Shaping a minibinder against a MarR family regulator

The target is a DNA-binding transcriptional regulator of the MarR family, from Hyphomicrobiales. Its binding site is mostly helical, mixing aromatic and charged side chains, with a few loop residues. Every structure and outcome here is a model's prediction rather than an experimental finding.

Target sequence: MENSDKPTLPFQSKAEWPFYWITRVSARYTFEMDRLLKQQGLDVSRWRVLSSLREHGNLSVSEIAEFCILKLNTTTKIVQRMAAEGLVKTRVSPSDARVTEVSLTEAGAEAGLKAAKTASRVFERTFTDISEDDLRRVNQVLEEIFERLA

Starting binder, a 75-residue helical minibinder: SEEEERSDFTLLLAEWEAEERVKMIVKVYANEPAAVRRAEIRKVGEELLDKYEDGLLPENIEKFKALIQSKIDAQ

Predicted starting complex, target first:
Amino acid sequence: MENSDKPTLPFQSKAEWPFYWITRVSARYTFEMDRLLKQQGLDVSRWRVLSSLREHGNLSVSEIAEFCILKLNTTTKIVQRMAAEGLVKTRVSPSDARVTEVSLTEAGAEAGLKAAKTASRVFERTFTDISEDDLRRVNQVLEEIFERLA
Amino acid sequence: SEEEERSDFTLLLAEWEAEERVKMIVKVYANEPAAVRRAEIRKVGEELLDKYEDGLLPENIEKFKALIQSKIDAQ
């Protein structure tokens, strides 16, 4: 067995790989958000569902799964728990009985707003001294990579 | 094979994410009992396995589980 504990990378060190930093930034952000959201009785998964509904209005469970980048069965369980907690309402779609539509309750909208304030504070702290131009460039590059991996 | 290469790359991503999440748990929960850190690491392992397992061949699923267990055992 070779001495290498990693697949061969196209760069001399893993720190030159964008995926190394993309993964670690995502992990660190998820940890910070989850820790702060727990103080509000939420977690990252619930927050992502609330945020999707706040931004788009009513959504099907499958649309939520897409926006939240979660498996459908996982999303279904999260939505069911959030409904039991009074954060969302579900109903069978009038146009397709196989589709479950999800909407925010008043309590869900309030929780979503509180979580959004937390997310704003994390964003402000994270991007201190990073210019809007740099942010635009990062988003442009990441979106391009995302499309090429399709 | 292409499937093996895809699984190996997915494992690399899962391991990088796990390593970073565990480092944060150890740092932030340093003053808690070890049982608390172990529970948090176990939750991370379950979450990341759910996220990545569709892209992992069985051998790599076992490697990932072993990595998580080693992080738990180190607490």
């Amino acid at each position: 067995m070779e001495n290498s504990d990693k697949p061969t990378l196209p760069f001399q060190s893993k720190a030159e790989w964008p995926f190394y930093w993309i993964t670690r930034v995502s992990a660190r952000y998820t940890f910070e958000m989850d820790r702060l959201l727990k103080q509000q009785g939420l977690d990252v998964s619930r927050w992502r569902v609330l945020s999707s509904l706040r931004e788009h209005g009513n959504l099907s469970v499958s649309e939520i799964a897409e926006f939240c980048i979660l498996k459908l069965n996982t999303t279904t369980k999260i939505v069911q728990r959030m409904a039991a907690e009074g954060l969302v309402k579900t109903r069978v779609s009038p146009s397709d009985a196989r589709v479950t539509e999800v909407s925010l309750t008043e309590a869900g909208a309030e929780a979503g707003l509180k979580a959004a304030k937390t997310a704003s504070r994390v964003f402000e702290r994270t991007f201190t001294d990073i210019s809007e131009d740099d942010l635009r460039r990062v988003n442009q590059v990441l979106e391009e990579i995302f499309e090429r991996l399709a | 094979s292409e499937e093996e290469e895809r699984s190996d790359f997915t494992l690399l991503l899962a391991e990088w994410e796990a390593e970073e999440r565990v480092k944060m748990i150890v740092k932030v929960y340093a003053n808690e009992p070890a049982a608390v850190r172990r529970a948090e690491i176990r939750k991370v392992g379950e979450e990341l396995l759910d996220k990545y397992e569709d892209g992992l061949l069985p051998e790599n699923i076992e490697k990932f589980k072993a990595l998580i267990q080693s992080k738990i055992d180190a607490q």

Every substitution is in the binder. Each step modifies the current lead, initially the starting design, and is compared with it.

1. Q: Binder A66, in helix 3, has no steady contact with the target. Does A66→E hurt binding?

A: No, it is predicted to be essentially neutral, and the lead stands. The glutamate finds no partner either, probably because this position lies away from the interface.

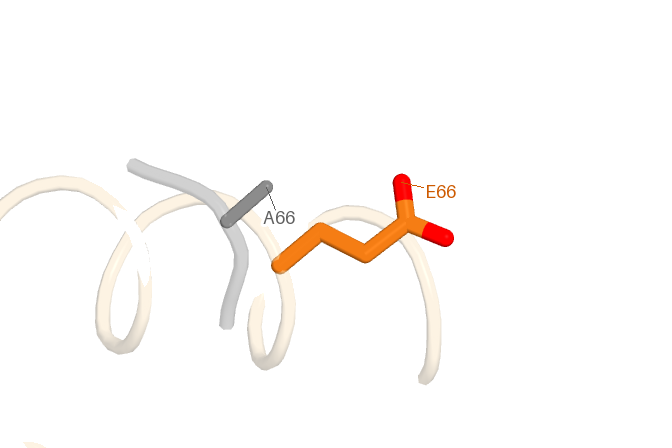
A66→E, with no target residue near enough to draw; close-ups show old side chains in gray, new ones in orange and target residues in blue. In every panel, a dashed line is a polar contact in that particular model; the text goes by what most predictions agree on, which may be fewer bonds.

2. Q: Binder L12 rests against target P7, while I41 makes no lasting contact. Is L12→M with I41→K likely to gain or lose affinity?

A: Likely neither, so the lead stays. Neither new residue holds onto the target, and binder F9 loses touch with target W17. Those lost contacts seem to matter little.

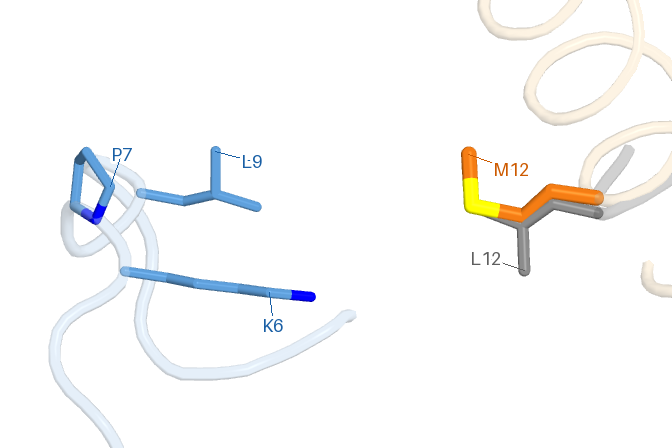
L12→M beside target K6, P7 and L9.

3. Q: Now L12→M, again at the leucine facing target P7, comes with E62→R, at a helix 3 position clear of the target. Does this strengthen the hold?

A: No, predicted binding stays roughly where it was, and neither is kept. M12 now reaches target L9 and W17, R62 engages nothing, and binder M24 loses target R28. Methionine's shifting contacts suggest a tolerant edge of the site.

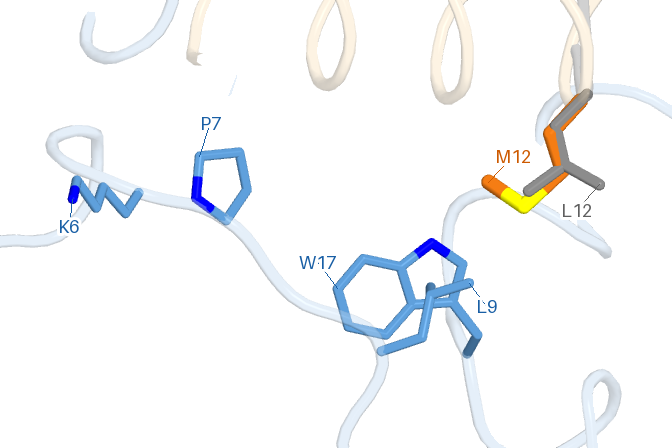
L12→M among target K6, P7, L9 and W17.

4. Q: Binder V28 touches target F31, and E53 forms a salt bridge with target K71. How does V28→Y with E53→Q bind compared with the current lead?

A: About the same in the model, so the lead is unchanged. Y28 spans target F31 and R35, while neutral Q53 lets go of K71. A gain may offset a loss, or both effects may be small.

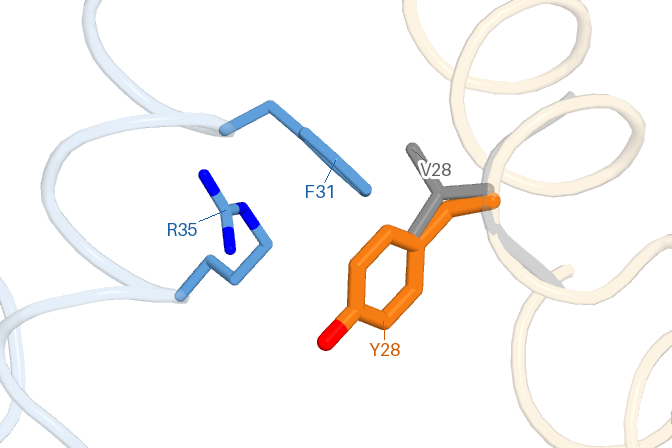
V28→Y with target F31 and R35.

5. Q: Binder W16 lies against target F19, Y20 and T23, and K23 sits near the like-charged target R24. Binder M24 touches target R28 and F31, and D50 hydrogen-bonds to target K71 and T74. How does the combination W16→Y, K23→Y, M24→Q and D50→W stack up?

A: Behind the current lead in predicted binding, and it is dropped. The model cannot place it reliably. A smaller ring, a more polar position 24 or lost hydrogen bonds could each contribute.

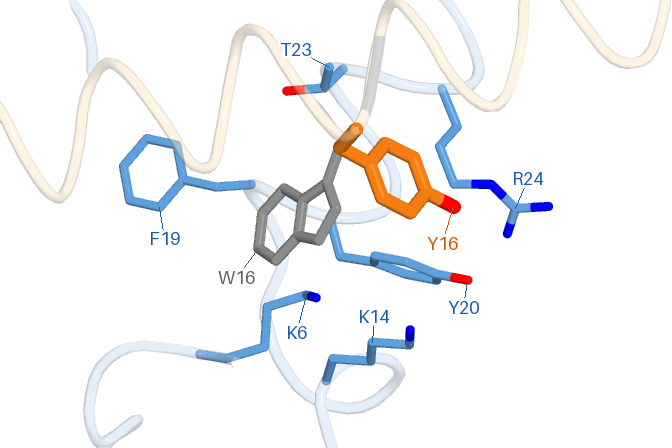
W16→Y, overlaid on the earlier design's pose, near target K6, K14, F19, Y20, T23 and R24.

6. Q: Binder F9 nestles against target W17 and F19, and K23 neighbors target R24. Would F9→E with K23→L tighten the grip?

A: No, the predicted grip weakens, and the pair is discarded. No trustworthy pose emerges. Putting a charge against two aromatic rings plausibly costs more than relieving the repulsion returns, though the substitutions are not separated.

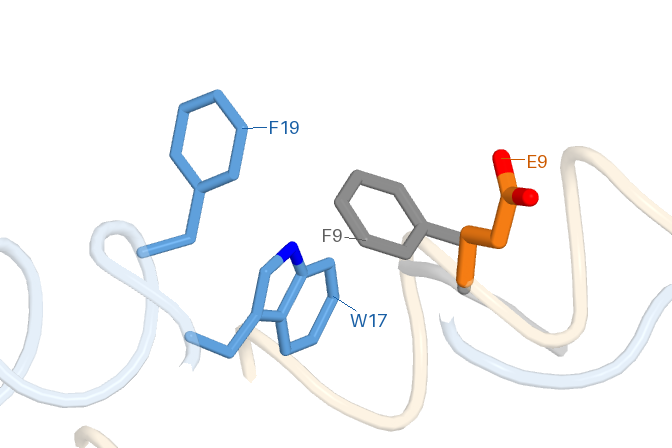
F9→E next to target W17 and F19.

7. Q: Binder E20 touches target A27 and makes salt bridges with target R24 and R28, while E47 only grazes target T30. Do E20→R and E47→P hurt binding?

A: Yes, predicted binding suffers, and the lead stays. The binder's placement becomes uncertain. An arginine would face two positive charges, and proline may disrupt helix 2; either could be responsible.

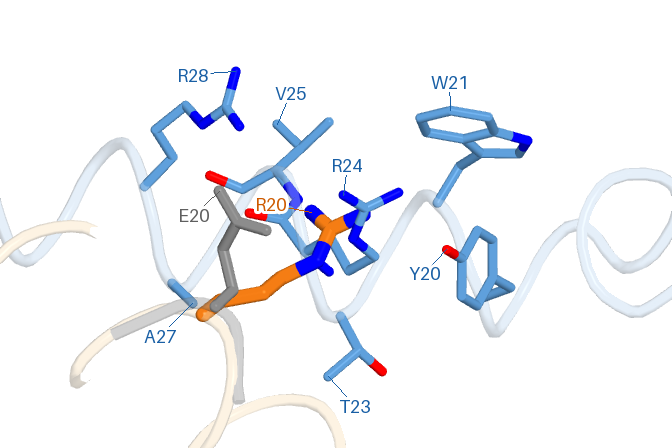
E20→R, overlaid on the earlier design's pose, with target Y20, W21, T23, R24, V25, A27 and R28.

8. Q: Binder E17 touches only target A27, and V28 only target F31. Is E17→Y with V28→Y likely to gain or lose affinity?

A: Likely to gain, by a large margin, and this becomes the current lead. Y17 covers target T23, S26 and A27 and hydrogen-bonds to T30, while Y28 meets target F31 and R35. Small side chains on the target helix apparently leave room for a ring. Step 4 included Y28 without a gain, which points toward Y17, although E53→Q clouds that comparison.

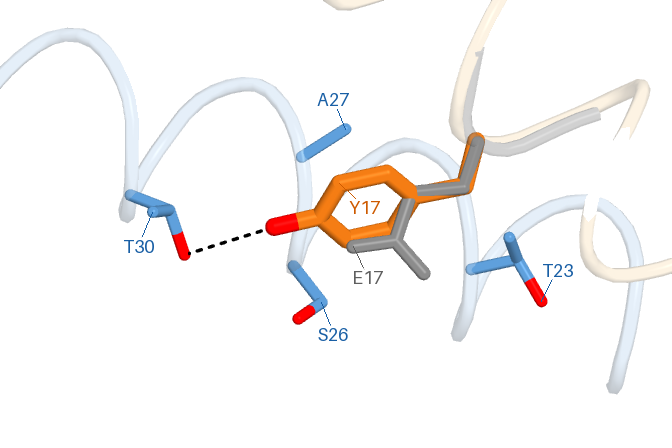
E17→Y against target T23, S26, A27 and T30.

9. Q: Binder I25 leans on target F31. Does I25→V strengthen the hold?

A: No, predicted binding gets weaker, so isoleucine stays. Valine still touches F31, but with one carbon fewer it probably fills the space beside the ring less well.

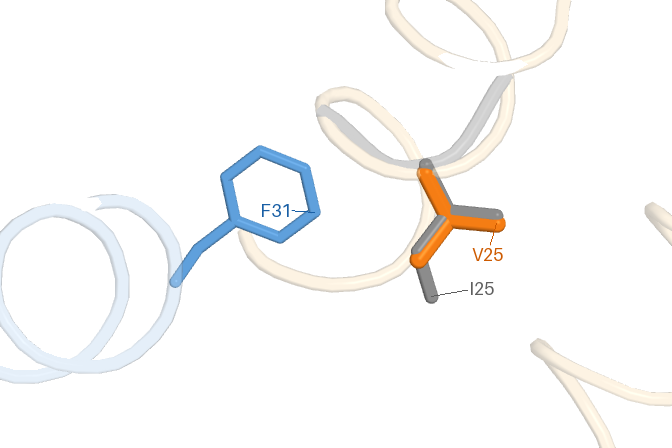
I25→V beside target F31.

10. Q: Binder Y17 covers target T23, S26 and A27 and bonds to T30, while Y28 contacts target F31 and R35. How does Y17→M with Y28→V bind compared with the current lead?

A: Far more weakly, by prediction, and both tyrosines are retained. The variant has no dependable pose. Removing both rings presumably strips away too much packing, along with a hydrogen bond.

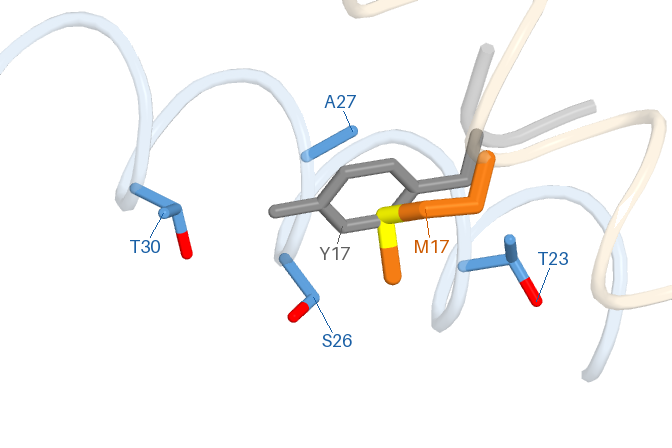
Y17→M near target T23, S26, A27 and T30.

11. Q: Binder D8 touches target P7, E20 pairs with target R24 and R28, R21 meets target A27, and I25 meets target F31. How do D8→Y, E20→S, R21→L and I25→R together stack up?

A: Far behind in predicted binding, so none carries forward. The model settles on no clear arrangement. Serine cannot keep the salt bridges, and arginine puts charge into a hydrophobic contact, but no single cause is isolated.

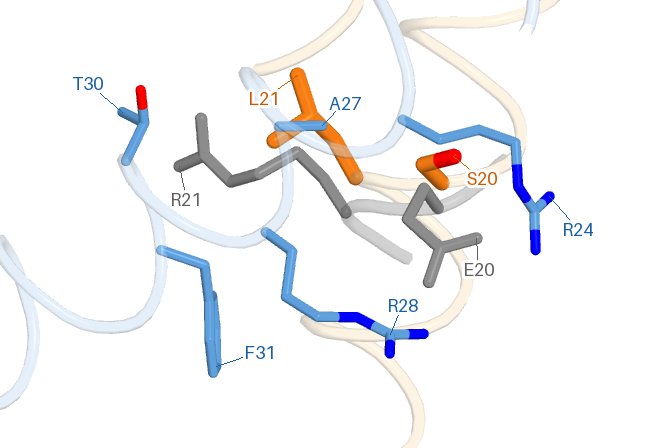
E20→S and R21→L with target R24, A27, R28, T30 and F31.

12. Q: Binder F9 contacts target W17 and F19, and W16 now contacts target K14, F19 and Y20. Would F9→M with W16→Q tighten the grip?

A: No, the predicted grip weakens sharply, and the lead stands. The docking becomes unreliable. The target's aromatic patch probably prefers broad rings to flexible chains, though the two substitutions cannot be weighed separately.

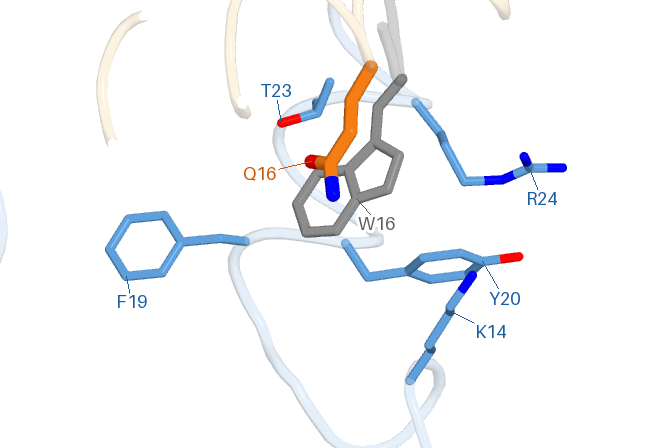
W16→Q near target K14, F19, Y20, T23 and R24.

13. Q: Binder E40, in helix 2, forms a salt bridge with target K38. Does E40→D hurt binding?

A: No, it is predicted to help, and the variant becomes the current lead. D40 keeps the bridge, binder Y29 gains contact with target F31, and binder D54 loses its bridge to target K71. The shorter acid may seat the binder differently, but the contacts do not clearly explain the gain.

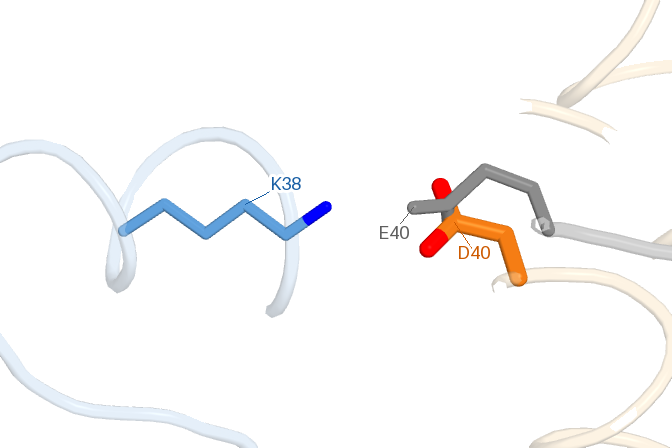
E40→D with target K38.

14. Q: Binder F9 contacts target W17 and F19, E15 has no steady partner, Y17 spans target T23 to T30, and D40 pairs with target K38. Is the set F9→L, E15→L, Y17→N and D40→W likely to gain or lose affinity?

A: Likely to lose, and it is set aside. Neither leucine engages the target, N17 keeps only target T23, and W40 touches K38 without a charge to pair with it. Binder R21 trades target F31 for a bridge to target D34, which binder E47 also approaches, and binder D54 regains target K71. The new bridges apparently cannot offset the combined losses.

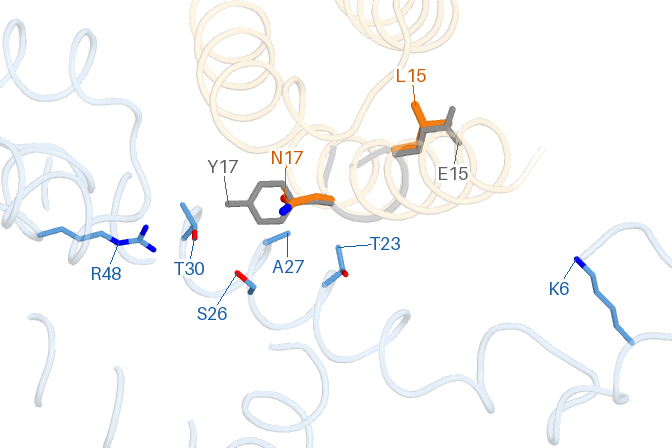
Y17→N and E15→L with target K6, T23, S26, A27, T30 and R48.

15. Q: Binder R21 touches target A27 and F31, while V26, A35 and E62 make no steady target contact. Do R21→F, V26→L, A35→E and E62→R strengthen the hold?

A: Yes, predicted binding strengthens, and all four enter the current lead. F21 sits against target T30 and F31, and the other three remain out of contact. An added ring beside F31 is the likeliest explanation, though it is not tested alone.

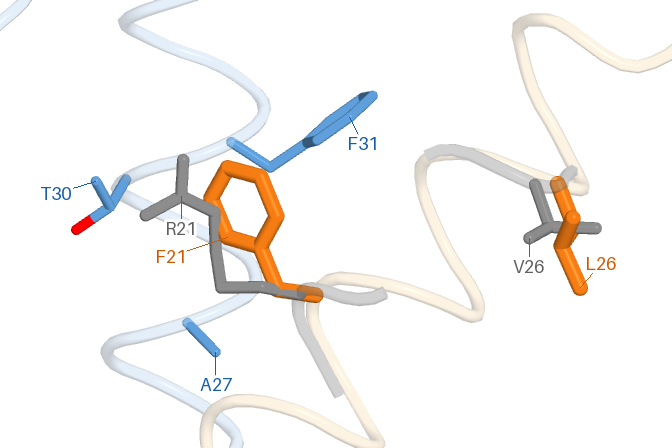
R21→F and V26→L with target A27, T30 and F31.

16. Q: Binder Y17 still covers target T23, S26 and A27 and bonds to T30. How does Y17→M alone bind compared with the current lead?

A: Much more weakly in the model, so tyrosine stays. M17 keeps target T23 and A27 but loses S26 and the hydrogen bond. Binder L13 picks up target T23, and binder D40 loses target K38. This substitution isolates position 17, where tyrosine's ring and hydroxyl probably both count.

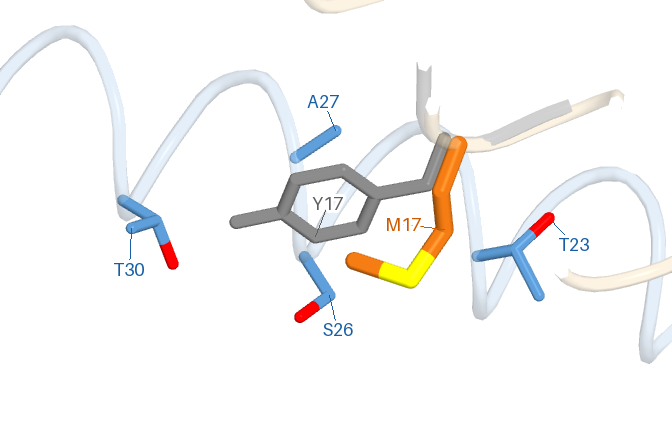
Y17→M alongside target T23, S26, A27 and T30.

The best design comes from step 15 and carries E17→Y, R21→F, V26→L, V28→Y, A35→E, E40→D and E62→R. Its predicted binding is far better than the starting design's, and its interface is modelled with confidence.

Final sequence: SEEEERSDFTLLLAEWYAEEFVKMILKYYANEPAEVRRADIRKVGEELLDKYEDGLLPENIRKFKALIQSKIDAQ

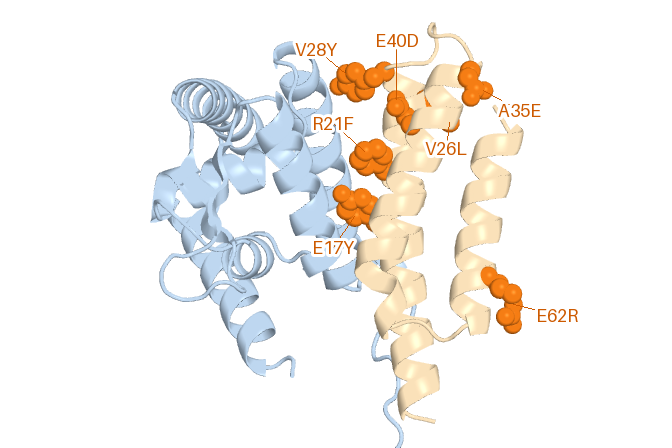
The final complex, with the target in pale blue, the binder in pale orange and side chains changed from the start as orange spheres.

So what does this target want? The predictions favor a binder whose first helix is rich in aromatic side chains. The clearest case is tyrosine at binder 17, lying across target T23, S26 and A27 and bonding to T30. Around target F31 they favor a hydrophobic cluster of binder F21, M24, I25, Y28 and Y29, with isoleucine preferred to valine at 25. Binder F9 and W16 cover target W17, F19 and Y20, though their support comes from combined substitutions.

The favored designs also meet the target's positive charges with acids: binder E20 at target R24 and R28, aspartate over glutamate at binder 40 for target K38, and binder D50 and D54 at target K71. Binder positions 12, 41, 62 and 66 appear tolerant. The predictions argue against removing the ring at 17 or trimming 25 and, less directly, against charges in the aromatic patches, loss of the acid at 20 and proline within helix 2.